The target is small ribosomal subunit protein eS24 from Methanothermobacter thermautotrophicus.

Target sequence: MEINIIEEKENPLLNRKEIRFECLYEGESTPKVLEVKNKLVAMLDADKDLLVVDKIDQGFGEPRATGYAKIYESAEKLTEIEPEHVIKKNTEASEEEEEE

Starting nanobody, numbered sequentially along the chain: QLQLVETGGGLVKPGGSLRLSCVVSGFSEDYYYDAWVRQAPGKELEWVSTILSHNGIAYYEDSVRGRFTISTDNAKNTLYLQMSSLKPEDTAVYYCARADFFIFGYEPETAPWGQGTQVTVSS

Predicted structure:
Amino acid sequence: MEINIIEEKENPLLNRKEIRFECLYEGESTPKVLEVKNKLVAMLDADKDLLVVDKIDQGFGEPRATGYAKIYESAEKLTEIEPEHVIKKNTEASEEEEEE
Amino acid sequence: QLQLVETGGGLVKPGGSLRLSCVVSGFSEDYYYDAWVRQAPGKELEWVSTILSHNGIAYYEDSVRGRFTISTDNAKNTLYLQMSSLKPEDTAVYYCARADFFIFGYEPETAPWGQGTQVTVSS
Repeated sequence: MEINIIEEKENPLLNRKEIRFECLYEGESTPKVLEVKNKLVAMLDADKDLLVVDKIDQGFGEPRATGYAKIYESAEKLTEIEPEHVIKKNTEASEEEEEE
Repeated sequence: QLQLVETGGGLVKPGGSLRLSCVVSGFSEDYYYDAWVRQAPGKELEWVSTILSHNGIAYYEDSVRGRFTISTDNAKNTLYLQMSSLKPEDTAVYYCARADFFIFGYEPETAPWGQGTQVTVSS
């Protein structure tokens, strides 16, 4: 899977950096949120606890998806601002708890 | 179609109060934030305040904190800005905005900006 950063913007209203990205995954399975998150953390040298991958929209008929990610100034801001369902999608604990 | 109608502006003396209203229609997203922005004569748009739909937490630009209060009335789909202790520097056209929580920045891409409501603070 290859990730290209399309756009980065600051959002001073919500104290976060907003990132629009593209995933190229030819010959691979559909990207999962945690897979994309881990790669973005490494690419951007970001803090795993401050980066949230939100929306991944798959392209029609192509092994290509676009998505949105956010990097917060602090974990306190992230938990204050993000809806719970987005936080759950971005935690490794949710994968461990899905075992029976 | 998203529609925003701002009202409540006017001429007020320094130290006075006004309550701005913004009626929102045509918005169907579950997660959004509401904002007030303003544009003073000869200046760029300035963010004033934001309120999050899912938890009701509000944020304020430093110069208005303690003087302005953002709030919503879910039954009327209406956003408010209660302004008090008004200063000449608050003179501006005030616009409301509602944005999808997951859209880039605080600029609604396709929302029609209303005409805004003029607030003038002068003796």

All structures and effects of substitutions here are inferred from computer predictions, not measured.

Would you expect F to K at position 101, in the binder's CDR3 loop, to destabilise the complex? No, predicted stability stays equally poor. Neither version settles into a reliable position on the target, so there are no contacts to compare. The starting sequence remains the baseline.

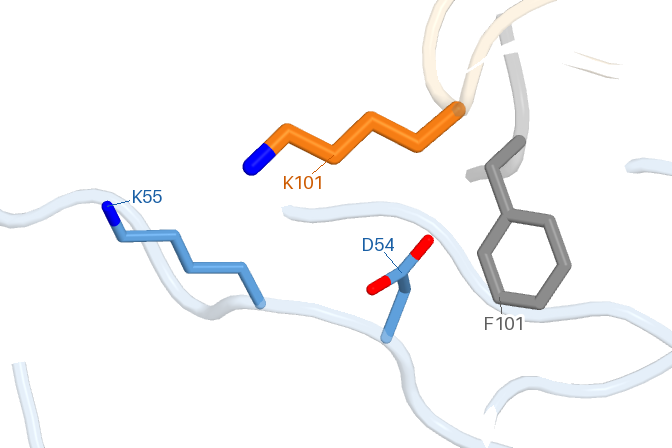
F to K at position 101 near target D54 and K55, with the old binder laid onto the new pose (old side chain gray, new orange, target residues blue). Only one of the repeated predictions is pictured each time, with dashes for its possible hydrogen bonds; some don't hold up in repeat predictions, and the text doesn't count them.

Which direction does affinity move with F to I at position 101 and I to G at position 103? Sharply upward, by prediction, and this variant becomes the baseline. The binder now docks in a defined way, with backbone hydrogen bonds from I101 to target R16 and from G103 to target D54. Smaller side chains may let the CDR3 backbone approach the target, though neither substitution can take the credit alone.

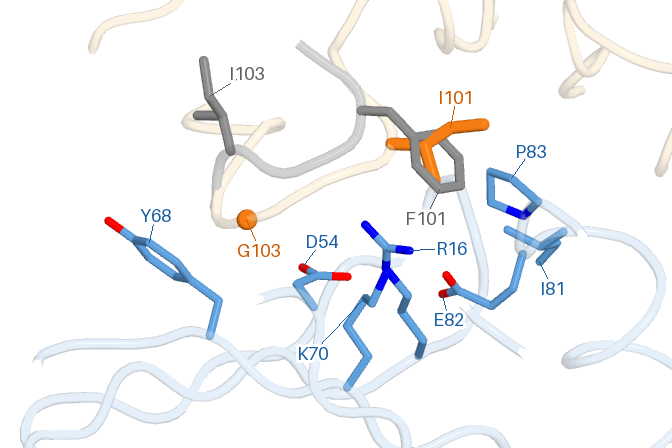
F to I at position 101 and I to G at position 103, with target R16, D54, K70 and I81.

Suppose someone claims that F to S at position 102 with E to D at position 107 makes a better binder. Do you agree? Disagree; predicted binding is about equal, and the baseline stands. Binder F102 lies against target D54, P83 and V86, whereas serine hydrogen bonds to D54, perhaps an even trade. Either acid at binder position 107 forms a salt bridge with target K9.

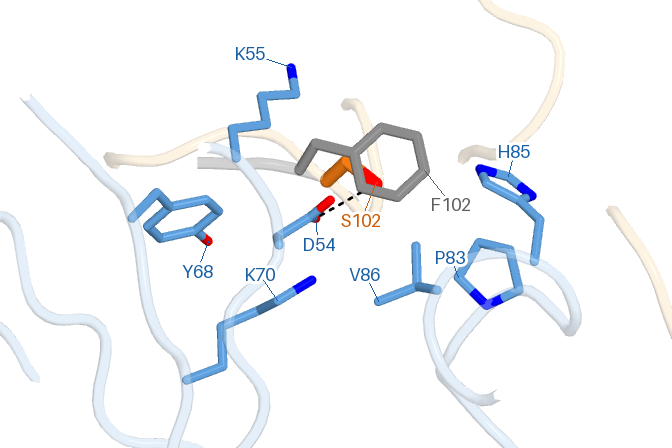
F to S at position 102, with target D54, K55, P83 and V86.

Is F to S at position 102 deleterious on its own? No, it is predicted to be neutral, and it is not kept. Serine again exchanges the ring's packing for a hydrogen bond to target D54, while binder I101 gains contact with target I81. The aromatic ring appears dispensable.

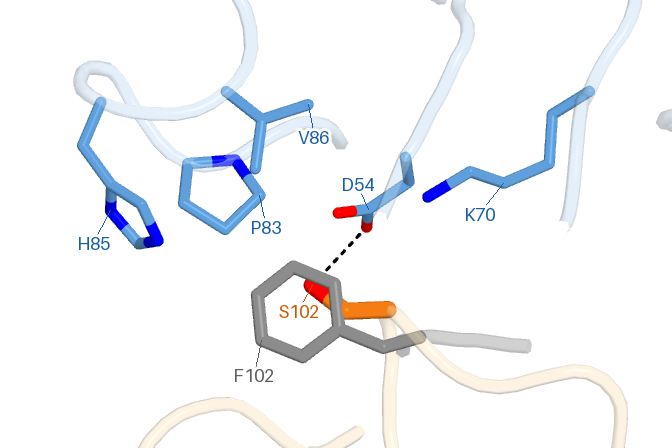
F to S at position 102, with target D54, K70, P83, H85 and V86.

Would you expect L to R at position 52, in CDR2, to destabilise the complex? Yes, the prediction is far worse, so leucine stays. Binder L52 rests against target I81, but with arginine the nanobody has no dependable placement at all. A long, charged side chain probably suits this hydrophobic contact poorly.

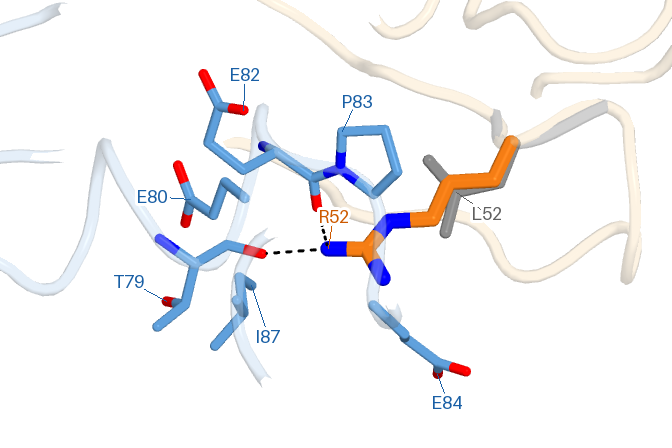
L to R at position 52 near target E80, E82 and E84, with the old binder laid onto the new pose.

Where does affinity go with S to T at position 28, D to A at 100, F to D at 102 and P to Y at 108? Predicted affinity stays put, as does the baseline. Binder positions 28 and 100 have little contact before or after. Binder D102 replaces the ring's packing with a salt bridge to target K55, but lies near the like charge of target D54. Binder Y108 reaches target P12 and L13, where proline makes no lasting contact. Gains and costs may cancel.

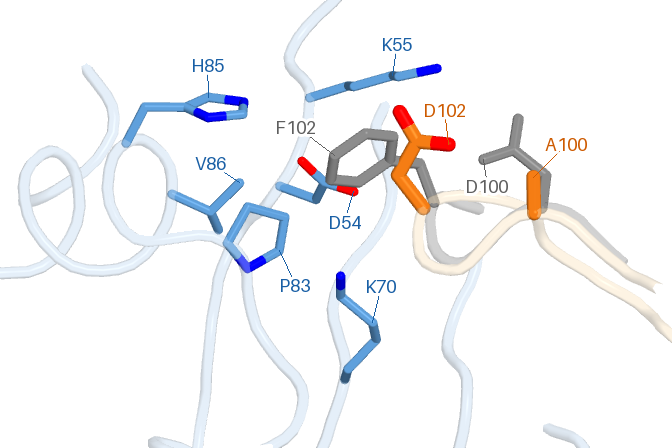
F to D at position 102 and D to A at position 100, with target D54, K55 and P83.

Would you agree that E to D at position 107, alone, improves on the baseline? Disagree; it is predicted to bind slightly worse and is set aside. The salt bridge to target K9 survives, but binder Y31 loses contact with target H85, and binder F102 and G103 lose target D54. The shorter acid may shift the loop, although no penalty shows when serine occupies position 102.

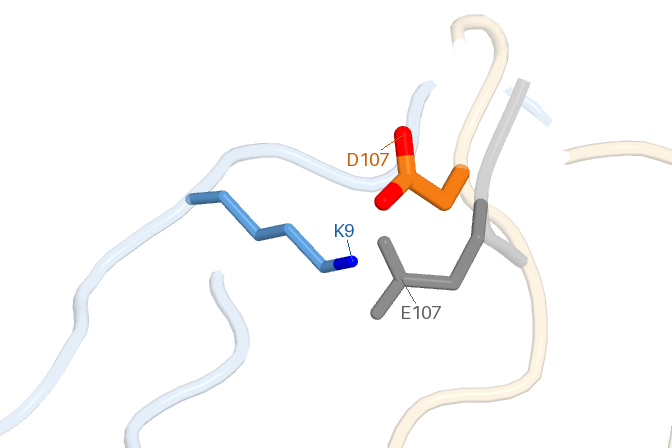
E to D at position 107, with target K9.

Is it deleterious to combine L to I at position 52, D to P at 100, F to S at 102 and E to D at 107? No, it is predicted to be slightly advantageous, and all four enter the baseline. Binder I52 keeps the packing against target I81, and D107 keeps the bridge to target K9. Binder P100, like the aspartate, only grazes target R16, and S102 just brushes target D54 and K70. Binder H54 even loses its hold on target E80 and I81, so the contacts do not explain the gain.

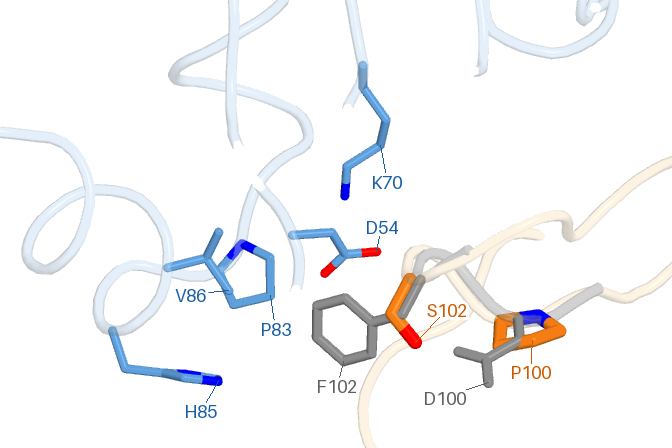
F to S at position 102 and D to P at position 100, with target D54, K70 and P83.

Would you expect S to D at position 102 to destabilise the complex? No, modelled stability is about the same, and serine stays. Where serine makes only faint contact, aspartate forms a salt bridge with target K70 but also approaches the target's acidic D54 and E82. Attraction and repulsion plausibly balance.

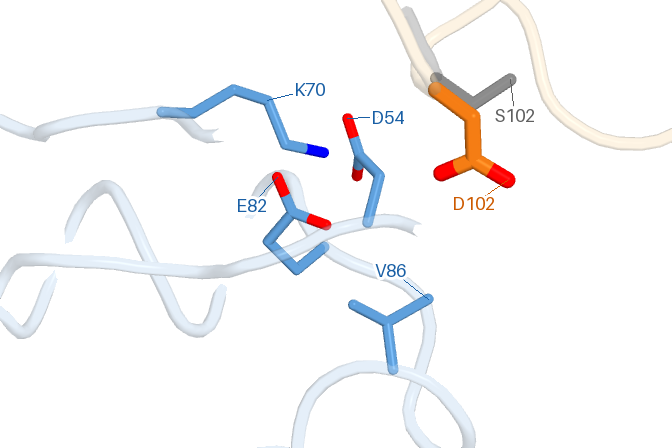
S to D at position 102, with target D54, K70, E82 and V86.

Which way does affinity move with I to N at position 57, in CDR2? Downward in the prediction, so the baseline holds. Binder I57 packs against target E80, while asparagine hydrogen bonds to that residue's backbone. The bond may not repay the lost packing and the cost of stripping water from an amide.

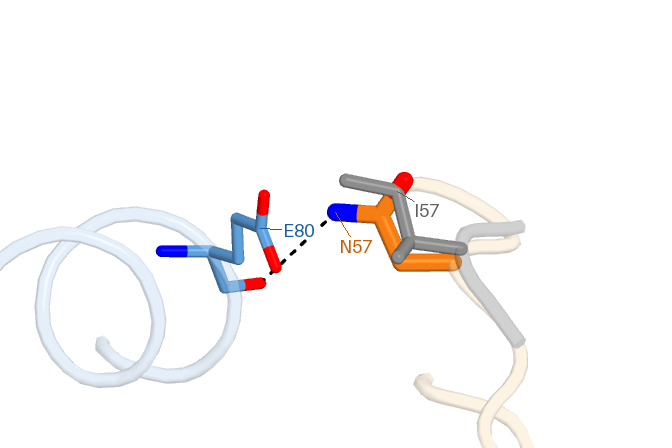
I to N at position 57, with target E80.

Do you agree or disagree that G to K at position 103 gives a better binder? Disagree; computed binding is worse, and glycine stays. Its backbone hydrogen bond to target D54 gives way to a glancing contact between lysine and target R16. Some neutral variants also lose that bond, so the likelier problem is lysine's bulk or the loss of glycine's backbone freedom.

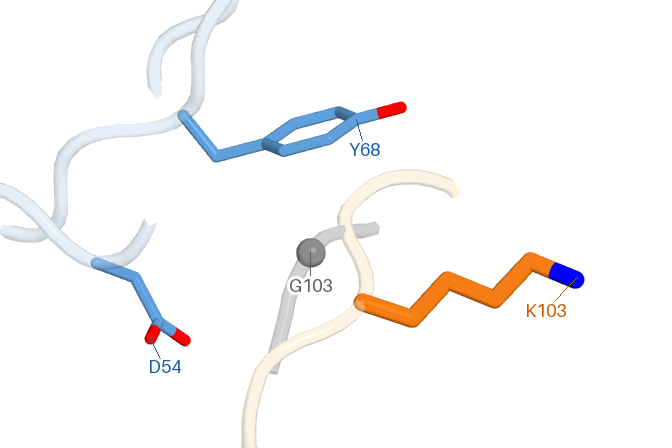
G to K at position 103, with target D54 and Y68.

Is the combination of E to D at position 29, S to D at 102, D to E at 107 and P to Y at 108 deleterious? No, it is predicted to be neutral, leaving the baseline unchanged. Binder position 29 makes no lasting contact either way, D102 sits near the like charge of target D54, and E107 keeps the bridge to target K9 while nearing target E7. Binder Y108 again meets target P12 and L13 without a net benefit, perhaps offset by those repulsions.

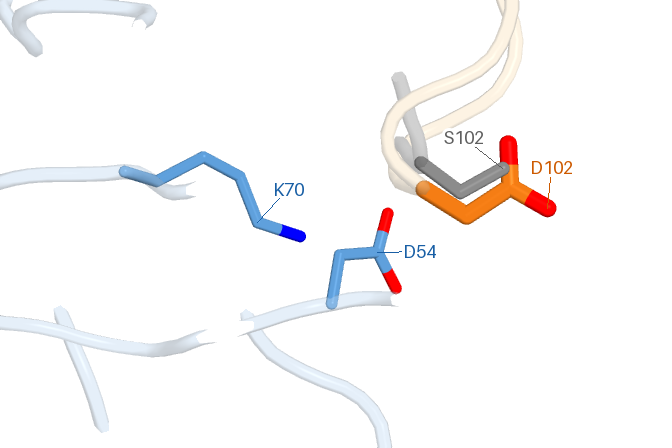
S to D at position 102, with target D54 and K70.

Would you expect F to Y at position 104 to destabilise the complex? No, it is predicted to be slightly stabilised, and tyrosine joins the baseline. Binder F104 touches target E7, K9, E18, I19, R20 and Y68, while tyrosine keeps only R20 and Y68. Its hydroxyl may suit this largely charged surface, but the contacts alone do not account for the improvement.

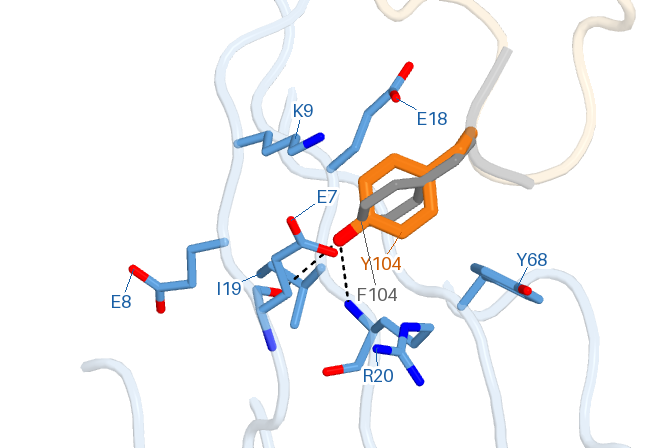
F to Y at position 104, with target E7, K9, E18, R20 and Y68.

Which direction does affinity take with Y to L at position 31, T to W at 50, I to T at 101 and Y to V at 104? Steeply downward, by prediction, and none is kept. Binder L31 retains target P83 but loses H85. Binder W50 keeps the hydrogen bond to the backbone of target L13 and adds packing there, while binder Y33 and A35 lose theirs, possibly crowded out. Binder T101 lacks isoleucine's backbone bonds to target R16 and K70, and V104 scarcely reaches target Y68. The blame cannot be pinned on one substitution.

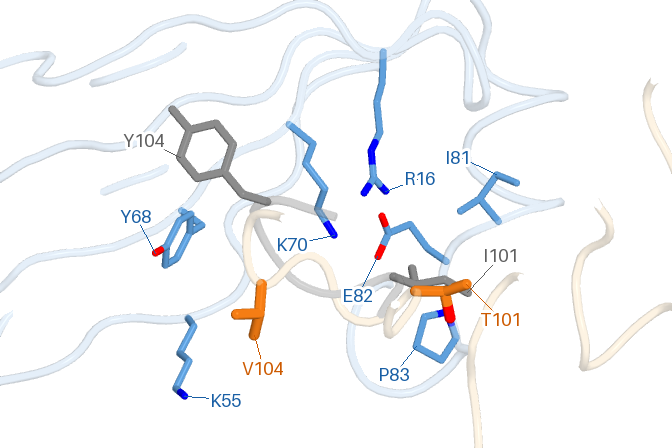
I to T at position 101 and Y to V at position 104, with target R16, Y68, K70 and I81.

Would you accept the claim that I to M at position 52, N to S at 55, Y to D at 59 and Y to N at 104 together beat the baseline? Reject it; predicted binding is far worse, and the baseline stands. Binder M52 still meets target I81, but S55 loses the hydrogen bond to the backbone of target E80. Binder Y59 lies against target K77 and I81 and hydrogen bonds to E80, whereas aspartate pairs with K77 and puts a like charge beside E80. Binder N104 hydrogen bonds to target Y68 but loses R20. Removing both rings may be costly, though neither loss is tested alone.

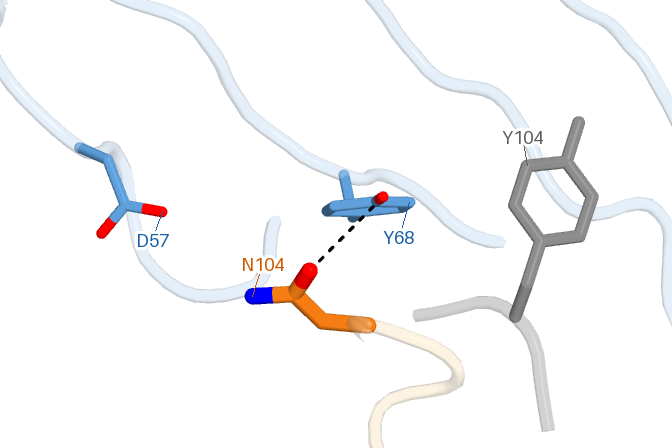
Y to N at position 104 near target D57 and Y68, with the old binder laid onto the new pose.

The best design overall carries I52, P100, I101, S102, G103, Y104 and D107. It is predicted to bind far better than the start, with moderate confidence in the modelled interface.

Final sequence: QLQLVETGGGLVKPGGSLRLSCVVSGFSEDYYYDAWVRQAPGKELEWVSTIISHNGIAYYEDSVRGRFTISTDNAKNTLYLQMSSLKPEDTAVYYCARAPISGYGYDPETAPWGQGTQVTVSS

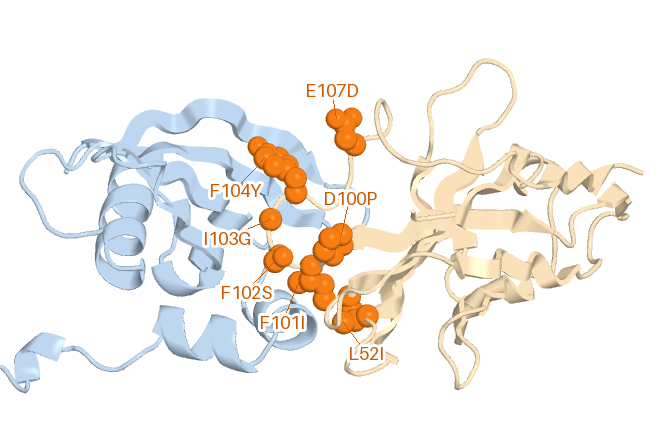
The whole final complex, with the target pale blue, the binder pale orange and side chains that differ from the start as orange spheres.

What, then, does this target want from a binder? Above all, the predictions favor I101 together with G103, in a CDR3 whose backbone can hydrogen bond to target R16 and K70. They favor an aromatic ring at binder position 104, with tyrosine slightly ahead, against target R20 and Y68. Either acid at binder position 107 pairs with target K9, and position 102 tolerates phenylalanine, serine or aspartate.

Along the target helix bearing K77, E80 and I81, the favored design places branched hydrophobic side chains at binder positions 52 and 57, supported by hydrogen bonds from N55 and Y59. Binder Y33, A35, W47 and Y106 gather around target L13, whose backbone bonds to binder T50, while binder Y31 covers target P83 and H85. The predictions argue against arginine at binder position 52, asparagine at 57 and lysine at 103, and against combinations that strip away the interface tyrosines.